Nanobody substitutions against a Sphingomonas DUF3887 domain-containing protein

The nanobody covers a surface of the Sphingomonas DUF3887 domain-containing protein where a helical stretch lies beside a strand near the end of the chain. The helical side presents both polar and nonpolar side chains, while the strand offers backbone groups for hydrogen bonding. All structures and binding outcomes here are computed, not measured.

Target sequence: MRLGLIAVAALTMTTAATGQTAEQGQYASQLRTMLTAVAGGTCPEALMGEGLLKACREQLPQMAPAIKAAGAIQSVKLDKAQDANGQRYEKYTVSFASGKPSTWVIGGLKDGRFEAVYSLGD

Starting nanobody: DVQLVESGGGLVQPGGSLRLSCAASGFILGSYVNGWFRQAPGKEREFIGAIRKGSGSTYYAVSEKGRFTISRDNSKNTLYLQMNSLRPEDTAVYYCAALYASGYLKPPASLYQYWGQGTLVTVSS

In silico complex, binder last:
């Protein structure tokens, strides 16, 4: 018999911290996909609402080289999630291989497409 | 002491053109993302388009269909909106706004920090 029932309590103690740090939010993979596509010179129509897609295409000549120069995405870390007016928005710190992080907000999901994606930082 | 002042609004016939100006004081407009918005009576404020800081790419709302052109003259610290082929549904108060951020893609109206008082454009025969 193991050292008994205290091992059960220790197992439950280890789960308390993972709930706060393991959550990456709901939109991390879509944000990564968008930034990767933009760095490669395309705007992913499947993820972008009509207005966002138009903004992406019009900005692509300047935006694509800038994001490509930042290098590969190393992490997409959730900073904050917020619901406003029936819409969910998530703020992420995106770390790039260049070492310069940037802050991005993504939200306004409607029919599988986002209406709101934008950068905040330098 | 930050201020944005729109001018150039007025009455114009359908099919006509109008150029709006937005003069900034107390900050360098070209260091900000600059946007144009409008609000028709009884409607919510509507995004028209924006120009990024610096040498700035522009982007526009889907509804504009290529009739409007945004430009900025950094030497005059002034933003412009050229509106062509005007229609009665373009009747609104037009606002300029500025946002201090990198501003890639489509920042929401609520993020813009400085706003003008607006200029009325009426399109009617």

Residues are numbered sequentially along each chain, not by an antibody scheme. In the starting model, the binder's CDR2 and adjoining framework lie against helical target residues from E50 to Q62. CDR3 runs along the target strand from V117 to L120 and also reaches across to the helical side. Each round makes one substitution in the parent, meaning the best design so far.

Round 1 makes Y104->D in CDR3. Set against the parent, the variant is predicted to be a far weaker binder. The binder's Y104 rests against target M63, W104 and S119, and forms backbone hydrogen bonds with S119. The aspartate variant cannot be placed reliably on the target. A likely reason is that a short, charged side chain is a poor match for the methionine and tryptophan that the ring covers.

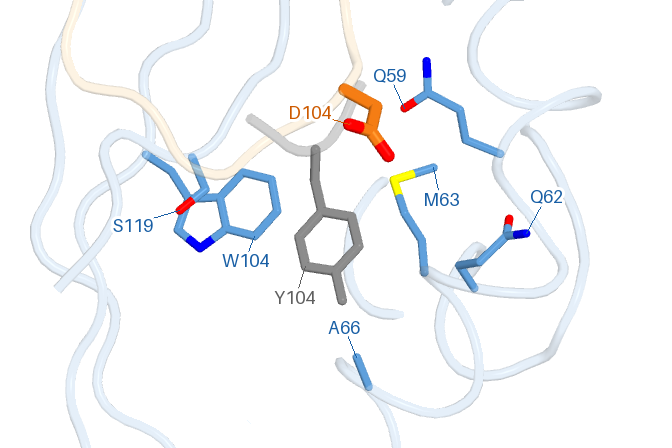
Y104->D, with the old side chain in gray, the new one in orange, and target residues including M63, W104 and S119 in blue. Here and below, any dashes link polar atoms that lie close in one sampled model; a bond that most other predictions lack is treated as absent in the text.

Round 2 makes K106->G in CDR3. One would expect this variant to bind far more weakly than the parent. The lysine lies against target G51, L52 and A55 while its backbone pairs with that of target V117, so it links both sides of the site. With glycine, the binding arrangement is uncertain. Losing the side chain removes that packing, and the added flexibility may also loosen the loop.

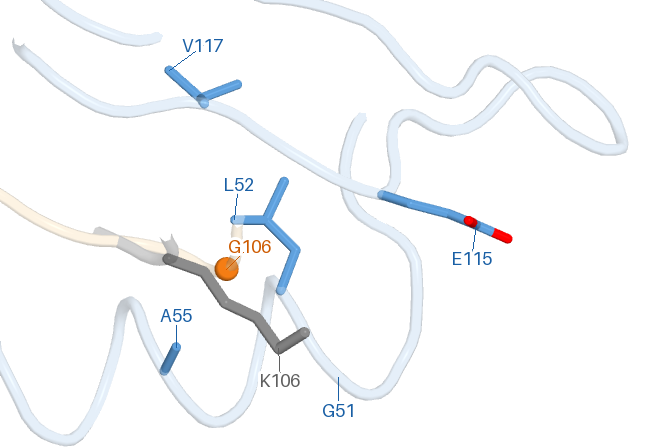
K106->G beside target G51, L52, A55, E115 and V117.

Round 3 makes K106->Q. This one is dropped, as its computed binding is far worse than the parent's. Glutamine could in principle keep the backbone bond to target V117, yet no dependable complex emerges. Taken with glycine, this suggests that lysine's long aliphatic stem, its positive charge, or both matter here.

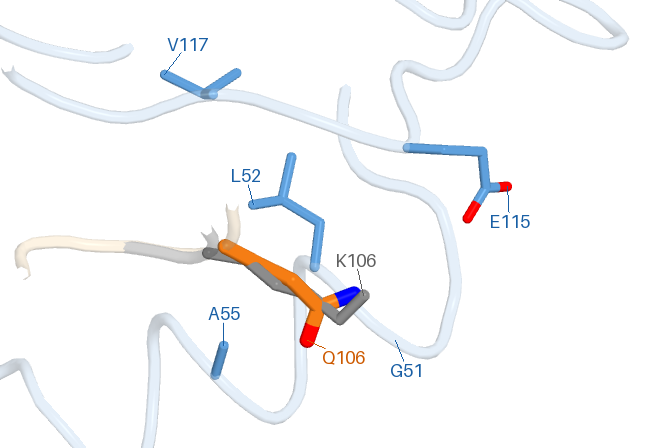
K106->Q with target G51, L52, A55, E115 and V117.

Round 4 makes L111->W in CDR3. Under this substitution, predicted affinity moves sharply downward. The parent's leucine touches target Y118, as do the binder's P107 and P108, whereas the tryptophan variant has no well-defined position on the target. The large indole may simply not fit where two prolines already gather around the tyrosine.

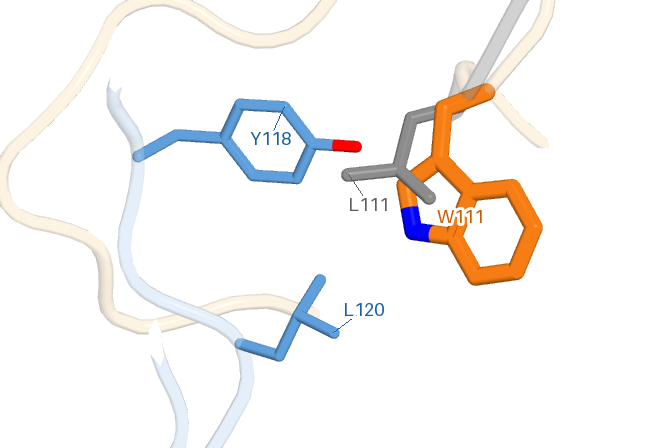
L111->W laid onto the parent's pose, with target Y118 and L120.

Round 5 makes G103->N in CDR3. There is reason to expect that it makes binding much weaker. The glycine hydrogen-bonds to target S119 through its backbone, and the asparagine model is too uncertain to read contacts from. Glycine permits close approaches and backbone angles that most residues resist, so a side chain here plausibly disturbs how the loop meets the strand.

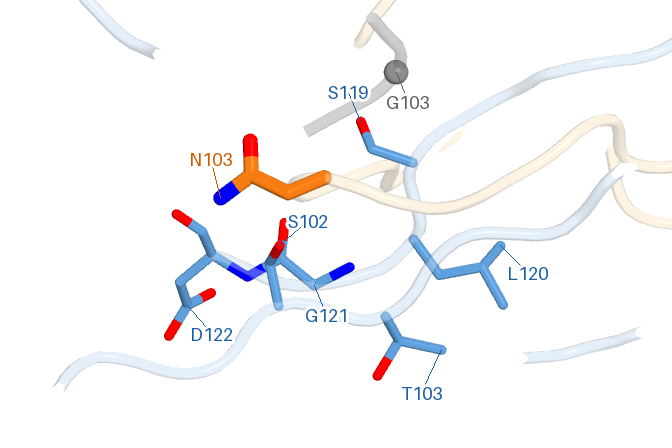
G103->N laid onto the parent's pose, near target S119, L120, G121 and D122.

Round 6 makes Y104->I. Compared with the parent, the variant is modelled as a far weaker binder. No trustworthy arrangement replaces the tyrosine's contacts with target M63, W104 and S119. Since isoleucine and aspartate both fare badly, nonpolar character alone seems insufficient, and the position probably needs the reach and flat face of an aromatic ring.

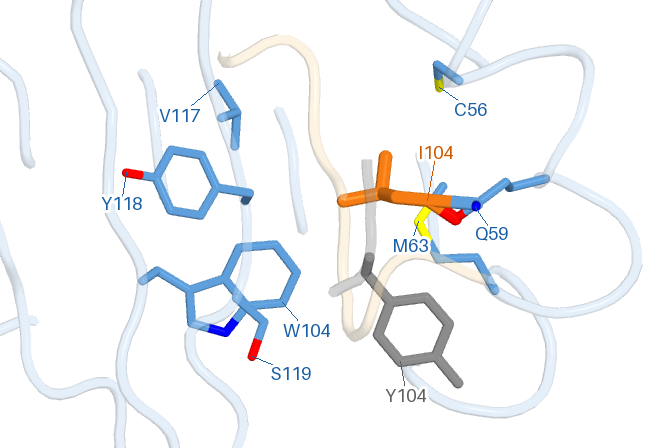
Y104->I among target residues including M63, W104, V117 and S119.

Round 7 makes S57->R in CDR2. One would expect the variant to hold the target far more weakly than the parent does. The serine sits against target Q62 and hydrogen-bonds to it through both side chain and backbone. With arginine, the prediction does not settle on a binding mode. A long, charged side chain may be hard to accommodate so close to the helix.

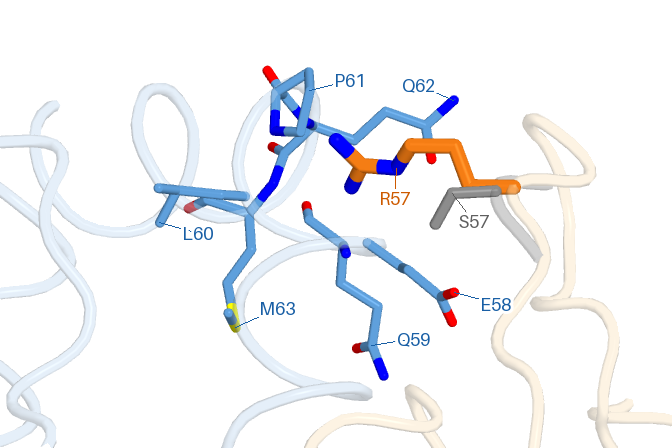
S57->R laid onto the parent's pose, beside target E58 through M63.

Round 8 makes S57->Y. It is dropped, with predicted binding worse than the parent's, though the loss is smaller than with arginine. Tyrosine keeps a hydroxyl but carries it much farther out, probably too far to reproduce serine's bond to target Q62. The variant's placement is unreliable, so excess length remains an inference for both replacements.

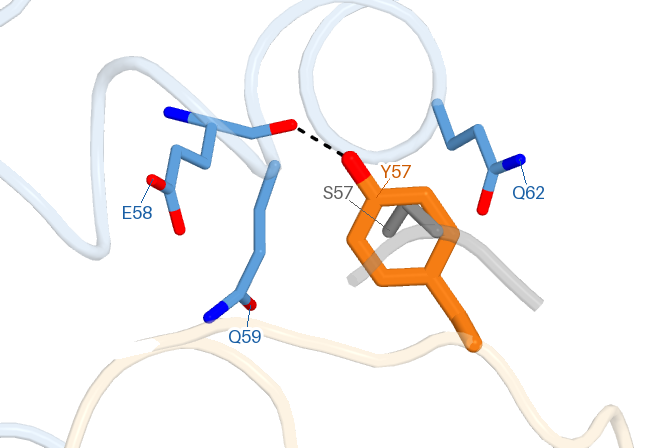
S57->Y beside target E58, Q59 and Q62.

Round 9 makes L105->T in CDR3. Under this change, computed affinity falls steeply. The leucine nestles among target L52, C56, M63, W104 and V117, a nonpolar pocket between the helical stretch and the strands, and its backbone bonds to target Q59. The threonine variant yields no convincing complex. Being shorter and polar, threonine would likely underfill the pocket and bury a hydroxyl there. The starting design is still the parent.

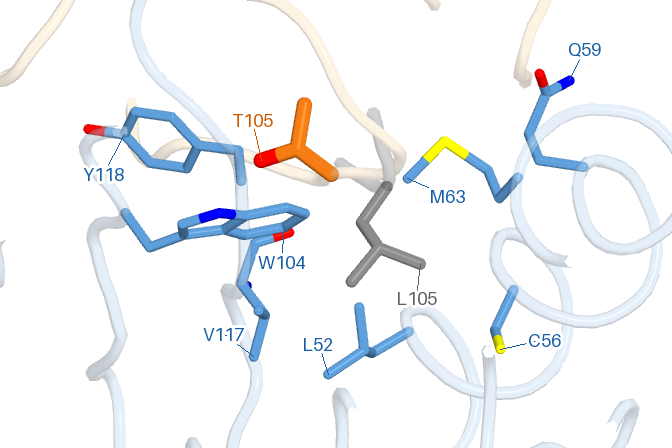
L105->T among target residues including L52, C56, M63, W104 and V117.

Round 10 makes L111->A. There is reason to expect much stronger binding, and the variant becomes the parent. Alanine still touches target Y118, but the contacts around it shift. The binder's L99 now meets Y118 too, its Y100 reaches target G121, and the backbone pairing with target S119 passes from binder G103 to binder S102. Binder R52 and A101 lose their contacts with target Q59 and L120, respectively. Together with the tryptophan result, this suggests that a small residue at 111 lets CDR3 settle better along the strand.

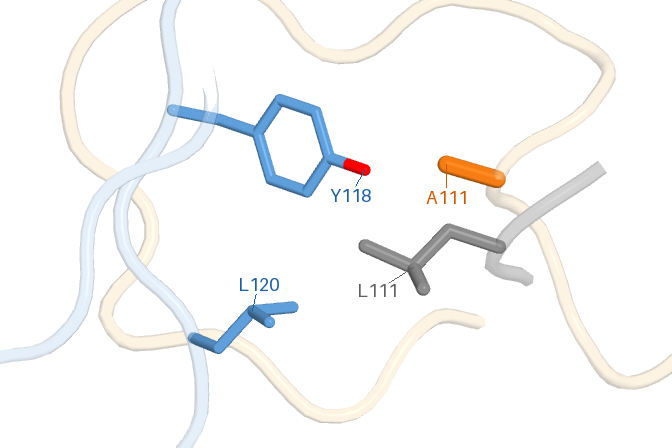
L111->A with target Y118 and L120.

Round 11 makes S57->I. Set against the parent, which now carries A111, the variant is predicted to be a stronger binder and is carried forward. In this parent the serine only grazes target Q62, whereas isoleucine lies against both Q59 and Q62. Elsewhere, the binder's Y104 trades contact with target A66 for target W104. A compact nonpolar branch may suit the glutamines' methylene groups better than the longer arginine or tyrosine does, although those were tested on a different parent.

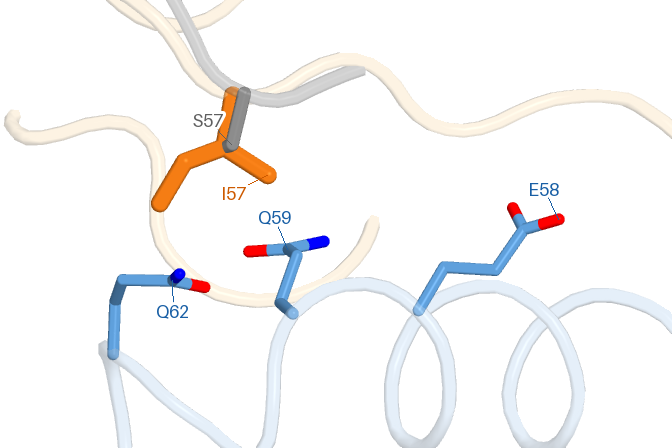
S57->I beside target E58, Q59 and Q62.

Round 12 makes I28->T in CDR1. One would expect the variant to bind about as tightly as the parent, which keeps I28. Neither residue makes a lasting contact with the target, which is consistent with a change in polarity mattering little here.

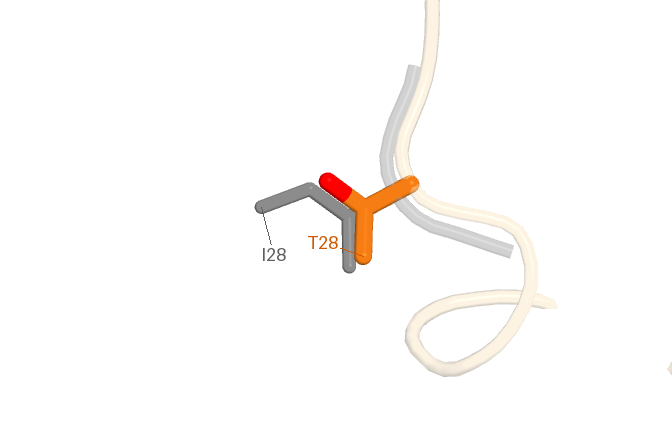
I28->T, with no target residue near enough to be drawn.

Round 13 makes L99->I in CDR3. The prediction shows no real gain or loss, so L99 stays. Leucine only brushes target Y118 in this parent, while isoleucine makes fuller contact, and the binder's Y104 regains target A66. The two isomers seem to serve about equally, and the added contacts bring no evident benefit.

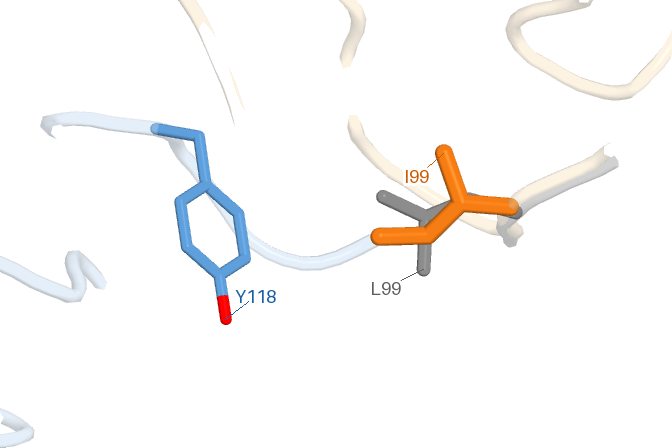
L99->I next to target Y118.

Round 14 makes Y100->R in CDR3. Under this substitution, modelled affinity hardly moves, and the parent keeps Y100. Tyrosine rests on target G121, whereas arginine just skims target L120, and the backbone bond between binder S102 and target G121 disappears. These contacts at the end of the strand appear to contribute little.

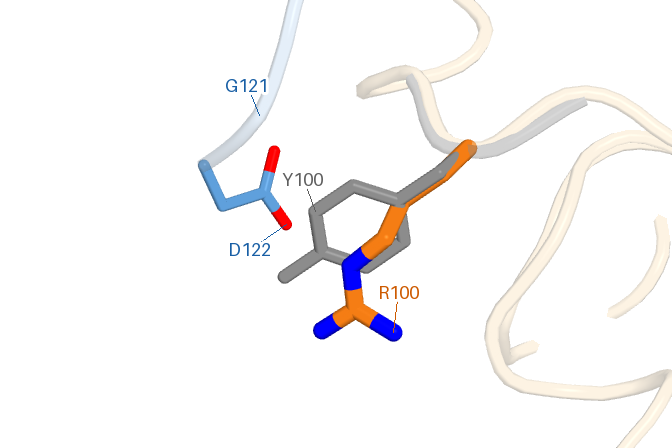
Y100->R near target G121 and D122.

Round 15 makes V33->A in CDR1. There is reason to expect that it strengthens binding, and it is kept. Neither valine nor alanine touches the target consistently, and the only contact change is that binder Y104 exchanges target W104 for target A66. The contacts do not explain the gain, though an indirect effect on how CDR3 sits is possible.

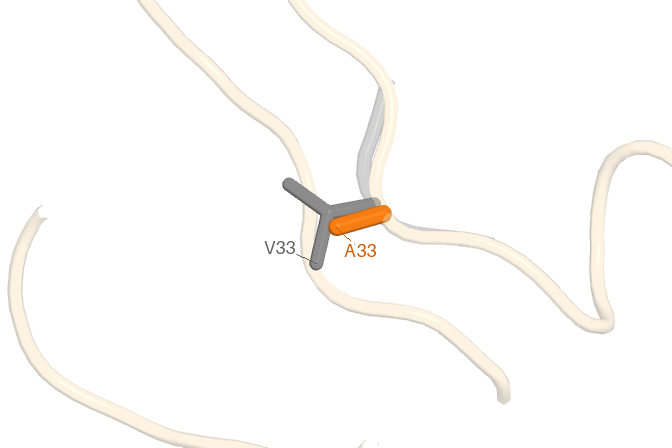
V33->A, with no target residue near enough to be drawn.

The best design overall carries V33->A, S57->I and L111->A. It is predicted to bind far better than the starting nanobody, and its interface is modelled with confidence.

Final nanobody: DVQLVESGGGLVQPGGSLRLSCAASGFILGSYANGWFRQAPGKEREFIGAIRKGSGITYYAVSEKGRFTISRDNSKNTLYLQMNSLRPEDTAVYYCAALYASGYLKPPASAYQYWGQGTLVTVSS

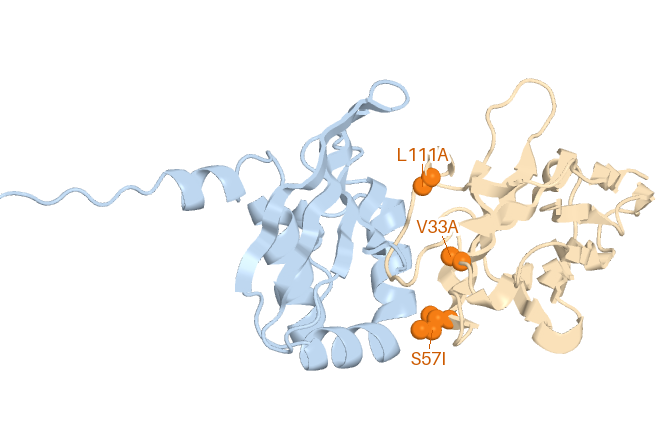
The final complex, with the target in pale blue, the binder in pale orange, and side chains that differ from the start as orange spheres.

The predictions favor a binder whose CDR3 bridges the target's helical stretch and strand. That means an aromatic residue at binder position 104 against target M63, leucine at 105 in the pocket of target L52, C56, M63 and V117, and lysine at 106 across target G51, L52 and A55, with its backbone paired to V117. Glycine is favored over asparagine at binder position 103, although its hydrogen bonds to target S119 are absent from the final model. These preferences were tested only on the starting design.

Around that core, the predictions favor a small residue at binder position 111 beside target Y118, a compact nonpolar one at 57 against target Q59 and Q62, and alanine over valine at 33. Binder Y59, Y60 and V62 meet the helical side, and P107 and P108 meet target Y118, in both the starting and final models, but none was varied. Binder positions 28, 99 and 100 each tolerate the one alternative tried. The changes to avoid are added bulk at 111, long side chains at 57, a short polar residue at 105, and loss of the glycine at 103, the ring at 104 or the lysine at 106.